Client: My target is a pectinesterase inhibitor domain-containing protein from the parasitic plant Cuscuta, or possibly one domain of it.

Target sequence: MKNSLLLSIIFLFTLAANSTPPSSAAARAAPTKDQTDFVATLCNTTTVLYRKLCRESLSPYAAVVDKNTTVLAHVAVVISLKKANAVAAYVENVTTSTALKECSGHLRDALHEMRRSLRQMKRLAGGGGAAERKKKMATRELVSDVQTWMSAAETDQDNCLDGARVNADVQGQVVALKMLTSNALAMVNAFAGKVAGP

Starting minibinder, 78 residues: MEELKEILGNNEDFLEVLKAAMEGKDPDAKGIVEIIKSISDESAKKVAKYLKKNKESFSKDAYDFIMVALDVYIEDDE

Where is the site?

Consultant: It is a mostly helical surface where target P60, Y61, V64, H74, V75 and V78 meet binder F65, V68, D71 and V72, on helix 5. Target K82 and K122 pair with binder D64 and D71. The binder's helix 3 and the loop before it reach target R28, A29, A63 and V64. All structures and binding effects here are model predictions, not experimental findings.

Client: Each trial mutates the template, meaning the best design so far. Is binding diminished in the A29F, K30V, Y73W variant?

Consultant: Yes, predicted binding is diminished. On helix 3, binder F29 loses alanine's backbone hydrogen bond to target A29, while V30 only grazes the target, as lysine does. On helix 5, W73 loses tyrosine's hydrogen bond to the backbone of target V64, and the binder shifts. Either loss may matter.

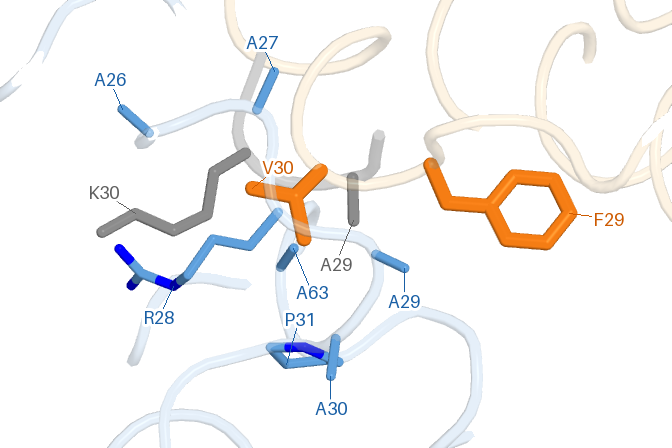
K30V and A29F near target R28, A29, P31 and A63, with old side chains gray, new ones orange and target residues blue. Dashes in these pictures mark polar contacts in a single prediction; only those that persist from model to model count as bonds in the text.

Client: Is binding worse or better with K37P?

Consultant: Far worse, as modelled. Binder K37 only brushes target D66, yet the variant has no reliable placement. Proline lacks the backbone NH that a helix needs, so it probably disrupts helix 3.

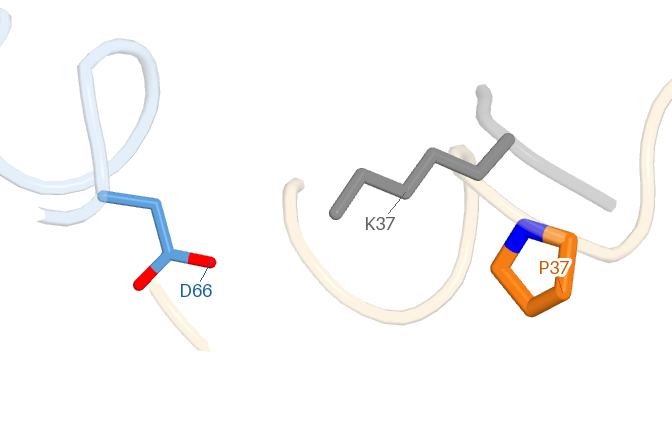
K37P, overlaid on the template's pose, near target D66.

Client: Are E12D, I32Q and V68A together harmful or helpful?

Consultant: Very harmful, the predictions say, with no dependable binding position left. Binder E12 and I32, on helices 2 and 3, make no lasting target contact, but V68 rests against target Y61 and V75. Alanine may leave a gap there, though polar Q32 could also unsettle the binder's fold.

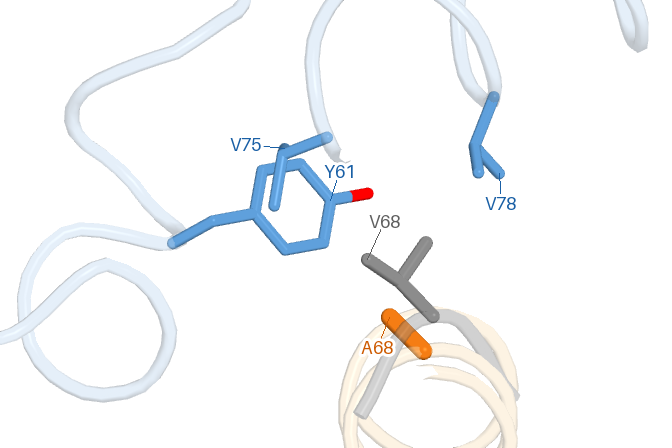
V68A, overlaid on the template's pose, with target Y61, V75 and V78.

Client: Is binding diminished with D71Y and V72W?

Consultant: Yes, greatly, by prediction. Binder D71 hydrogen-bonds to target H74, lies against V78 and forms a salt bridge with K122; binder V72 meets target V64 and H74. In the shifted variant, Y71 meets target V64, V71 and H74, and W72 reaches target K122 and A125. Binder I74 gains a backbone bond to target K122, and binder D76 trades K122 for a salt bridge with target R119, but binder Y73 loses its hydrogen bond. The rings may be too bulky for the original fit.

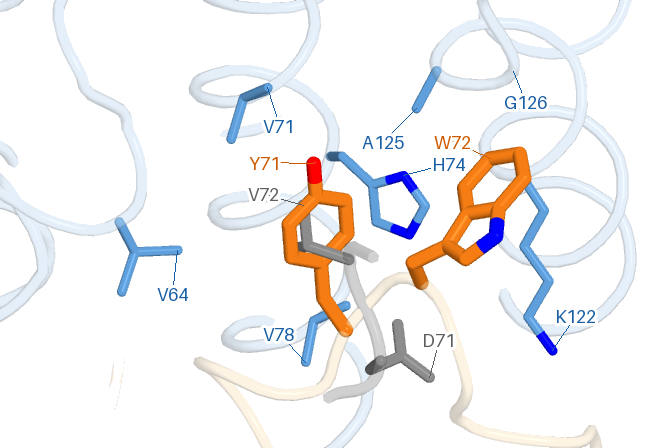
V72W and D71Y among target V64, V71, H74, K122 and A125.

Client: Is binding worse or better with E75D?

Consultant: Neither; predicted binding is about unchanged. Both acids at this loop position lack steady contact with the target, so their length probably matters little.

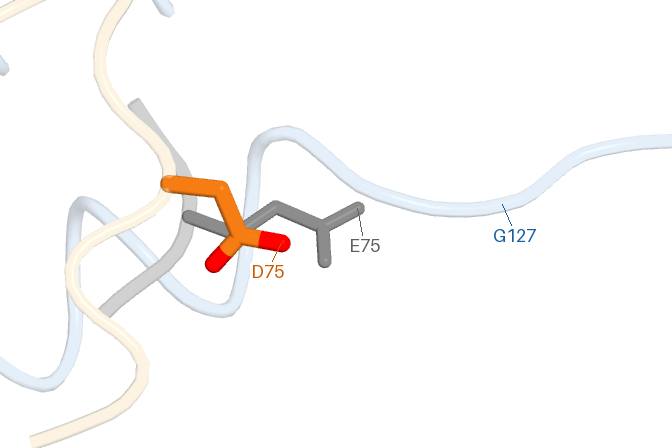
E75D with target G127.

Client: Is E78D harmful or helpful?

Consultant: Neither, apparently, in the model. The binder's terminal E78 skims target R123, whereas D78 has no lasting partner. The pose moves, but that faint contact seems dispensable.

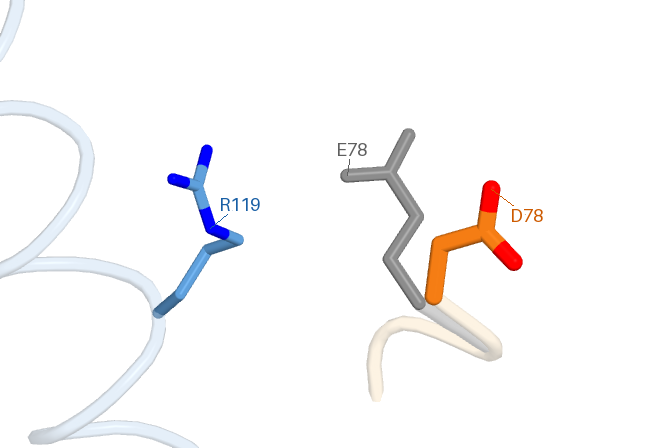
E78D with target R119.

Client: Is binding diminished in the D64Y, D71W variant?

Consultant: Yes, it is predicted to fall sharply, and the binder cannot be placed with confidence. Bulky, uncharged rings replace the helix 5 acids that pair with target K82 and K122. Lost charge pairing or crowding could be responsible.

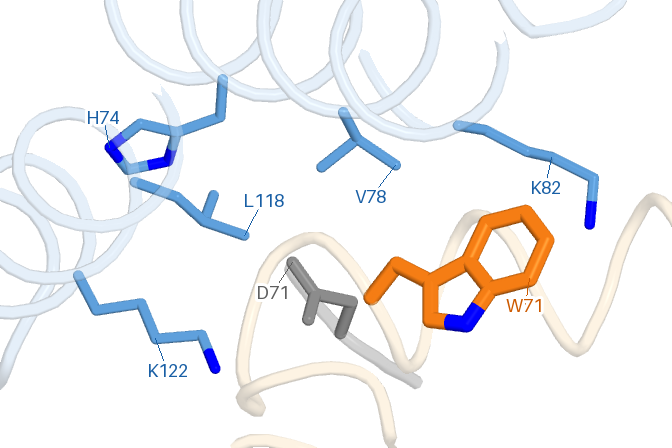
D71W with target H74, V78, K82, L118 and K122.

Client: Is binding worse or better with F65M and D71N?

Consultant: Worse, as computed. Binder F65 spans target P60, Y61 and V64, while methionine keeps only Y61. Binder N71 still meets target H74 and V78 but, being neutral, cannot form the K122 salt bridge. The binder shifts, and its V72 leaves target V64. Both ring and charge plausibly matter, and the starting design remains the template.

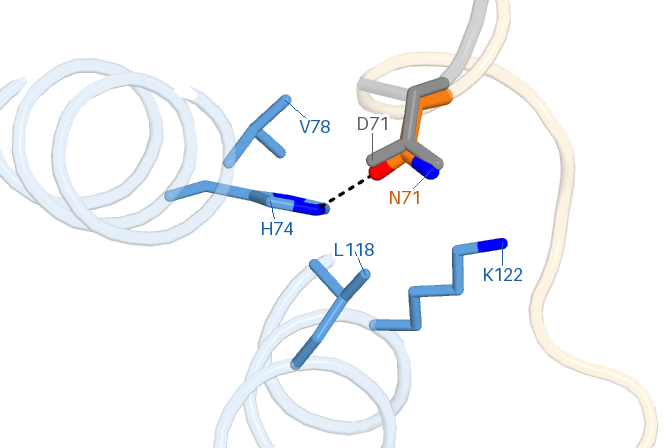
D71N with target H74, V78, L118 and K122.

Client: Are D41N, D71E and Y73F harmful or helpful?

Consultant: Helpful, according to the predictions, and all three enter the template. Binder E71 keeps target V78 and the K122 salt bridge but gives up the H74 hydrogen bond. Binder F73, without tyrosine's hydroxyl, exchanges a hydrogen bond for nonpolar contact with target V64. Binder V72 also gains target V75, and binder I74 a backbone bond to target K122. Position 41, on helix 4, has no steady partner either way. A longer acid and a more hydrophobic ring may seat helix 5 better, but the credit cannot be divided.

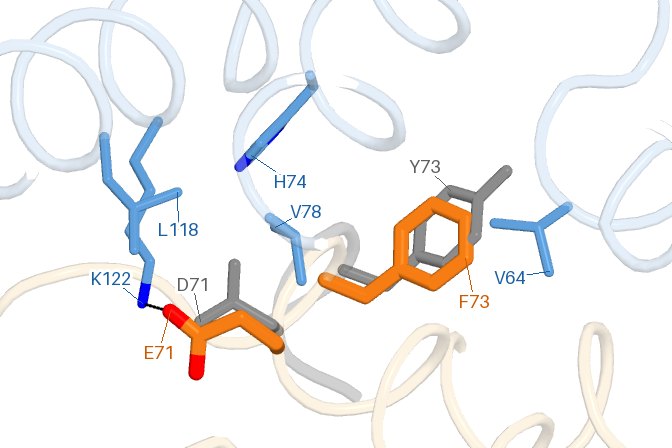
D71E and Y73F with target V64, H74, V78 and K122.

Client: Is binding diminished with D26E?

Consultant: No, it is expected to stay about level. In the loop before helix 3, binder D26 grazes target A25 and R28. Glutamate makes no steady contact, so little seems at stake.

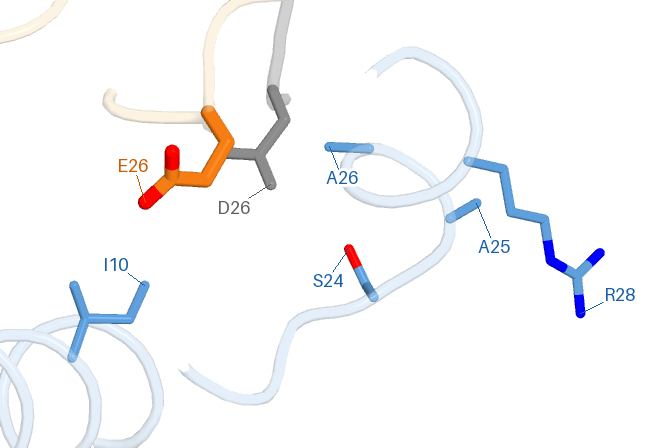
D26E near target S24, A25, A26 and R28.

Client: Is binding worse or better with K30N?

Consultant: Better, in the model, so N30 joins the template. Binder K30 has a backbone hydrogen bond with target A29 in the outgoing template; asparagine instead hydrogen-bonds to target Q35. Binder A29 also switches its backbone bond from target A29 to R28. The short, neutral amide probably suits glutamine, since both can donate and accept hydrogen bonds.

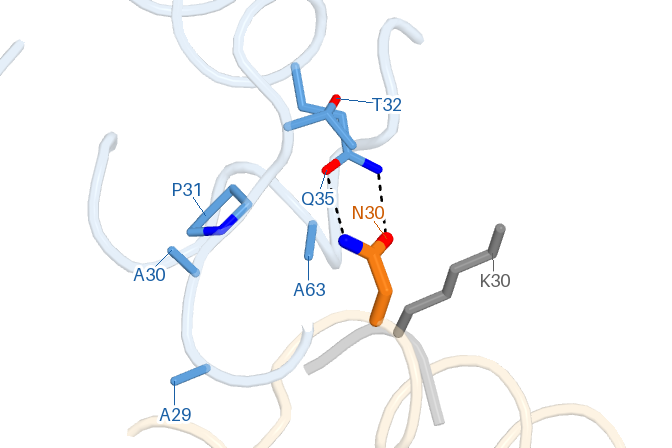
K30N with target A29, T32, Q35 and A63.

Client: Are V72Y and F73G harmful or helpful?

Consultant: Very harmful, by prediction. Binder V72 nestles among target V64, H74 and V75, whereas tyrosine meets target V71 and H74. Glycine removes the ring that binder F73 lays against target V64. Uncovering this hydrophobic patch is a likely cause, and glycine may also loosen the helix end.

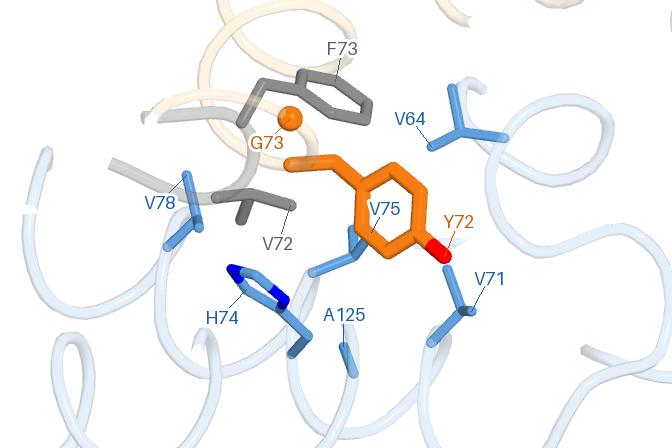
V72Y and F73G with target V64, V71, H74 and V75.

Client: Is binding diminished in the D26E, A29F, A62V variant?

Consultant: No, modelled binding is much the same. Either acid at binder position 26 only brushes target A29. Binder F29 moves its backbone bond from target R28 to A29, and position 62, on helix 5, stays without a regular partner. Binder F65 adds target A63 to no evident benefit, and the template stays.

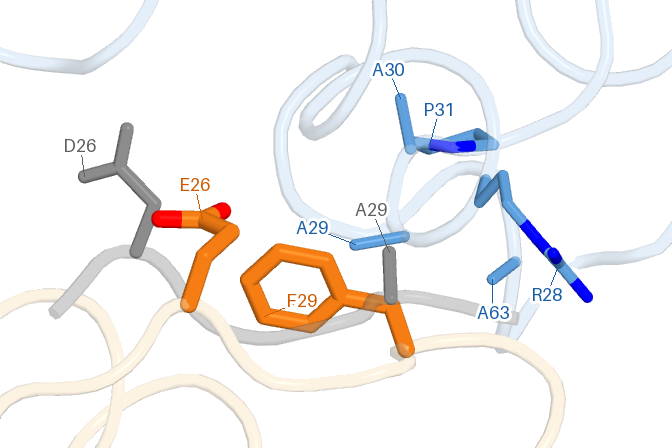
A29F and D26E with target R28, A29, A30 and P31.

Client: Is binding worse or better with A29F alone?

Consultant: Neither; it is computed to be about unchanged. The backbone bond to target R28 gives way to packing against target A30 and P31, perhaps an even trade. This hints that K30V or Y73W explains the first trial's loss, though the template differs.

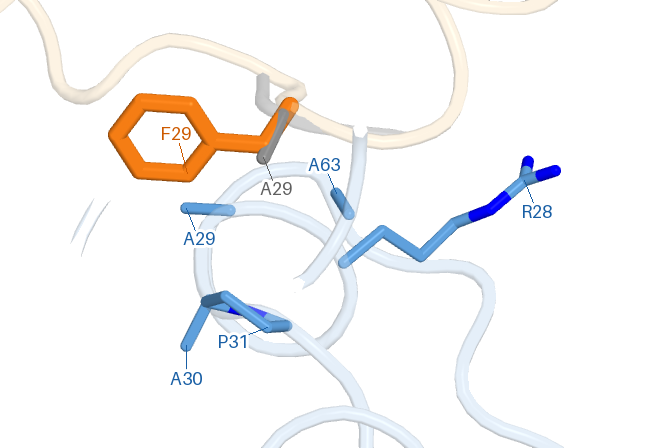
A29F with target R28, A30 and P31.

Client: Is D26E harmful or helpful on this template?

Consultant: Neither, apparently, in the predictions. Its glancing contact moves from target A29 to A27 and R28. Binder A29 loses its backbone bond to target R28, suggesting that this bond is not essential.

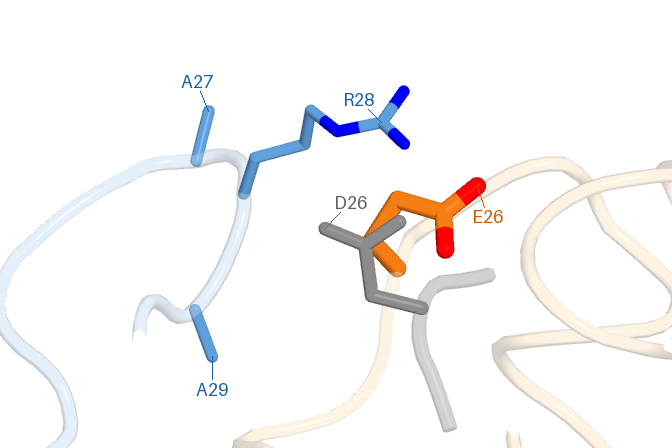
D26E with target A27, R28 and A29.

Client: Is binding diminished with D26E, A29Y and E56K?

Consultant: No, it is predicted to hold roughly steady. Binder Y29 lies against target A29 and P31 in place of the R28 backbone bond, and binder F65 gains target A63. Position 26 still skims target A29, and the charge reversal on helix 4 has no steady target contact. Again a ring at 29 seems tolerated without adding anything, and none of these mutations is kept.

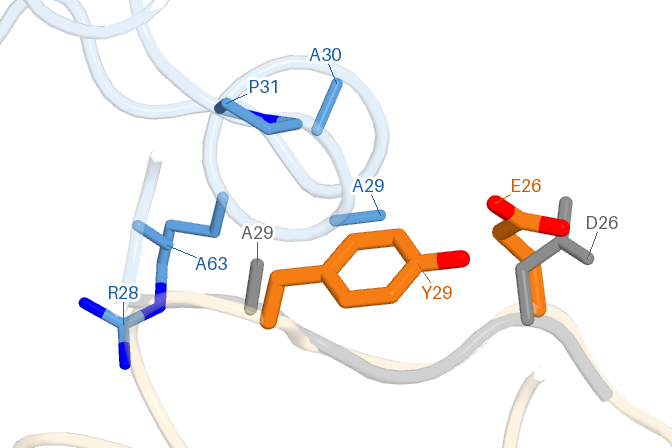
A29Y and D26E with target R28, A29, P31 and A63.

Client: Is binding worse or better with I35L and A62V?

Consultant: Better, as modelled, and both enter the template. Neither position, on helices 3 and 5, holds a target contact before or after, although binder A29 gains a backbone bond with target A29. The contacts do not really explain the gain; altered packing within the binder might. A62V also appears in a neutral trial, but I35L is never tested alone.

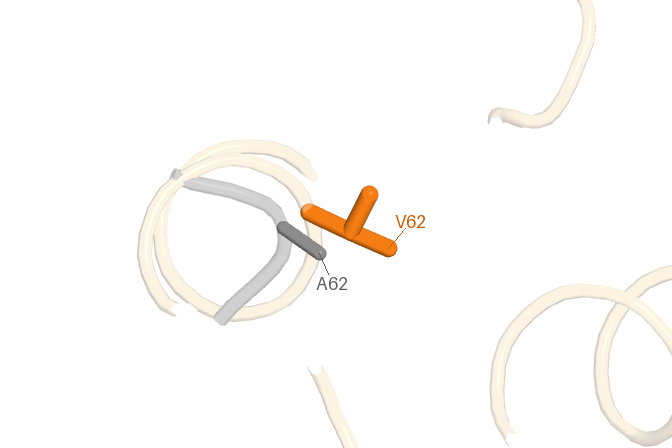
A62V, with no target residue near enough to draw.

Client: Are N30K, V33W and V72Y harmful or helpful?

Consultant: Harmful, the model suggests, so the template stands. Binder K30 loses the hydrogen bond to target Q35. On helix 3, W33 meets target V64 and V75 instead of A63 and V64. Binder Y72 gains target V71, V78 and a hydrogen bond to H74 but leaves V64. As the binder shifts, its F65 loses target P60 and V64, and its A29 loses its backbone bond. The large rings may displace helix 5, and undoing K30N probably costs something too.

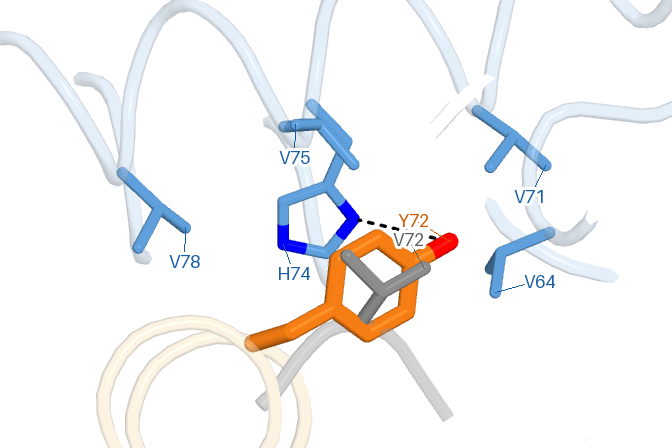
V72Y with target V64, V71, H74, V75 and V78.

Client: Which design is best overall?

Consultant: The one carrying K30N, I35L, D41N, A62V, D71E and Y73F. It is predicted to bind far better than the start, with a confidently modelled interface.

Final sequence: MEELKEILGNNEDFLEVLKAAMEGKDPDANGIVELIKSISNESAKKVAKYLKKNKESFSKDVYDFIMVALEVFIEDDE

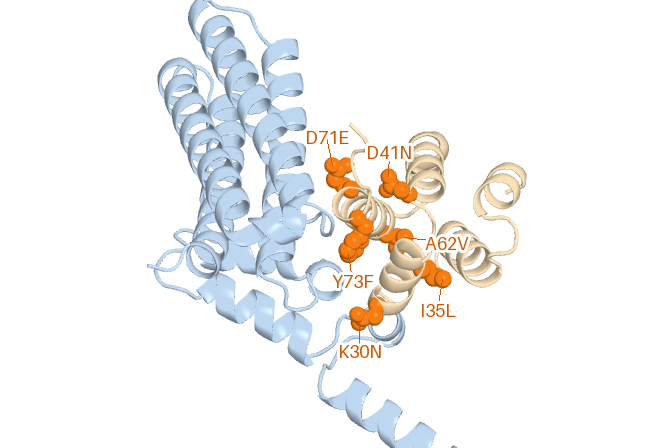
The whole final complex, with the target pale blue, the binder pale orange and side chains that differ from the start as orange spheres.

Client: What does this target want from a binder?

Consultant: The predictions favor a close-fitting hydrophobic face: binder V33, V68 and V72, with rings at F65 and F73, covering the patch around target Y61, V64 and V75. Beside it, they favor acids at binder positions 64 and 71 for target K82 and K122, and a small amide at binder 30 for target Q35. Binder K60 sits near the like-charged target K82, a possible but untested weakness.

Binder positions 26, 75 and 78 tolerate either acid, and 29 can accept a ring. The predictions disfavor proline in helix 3, and combinations that put bulky rings at binder 33, 64, 71 or 72, remove the charge at 71, or strip packing from 65, 68 or 73.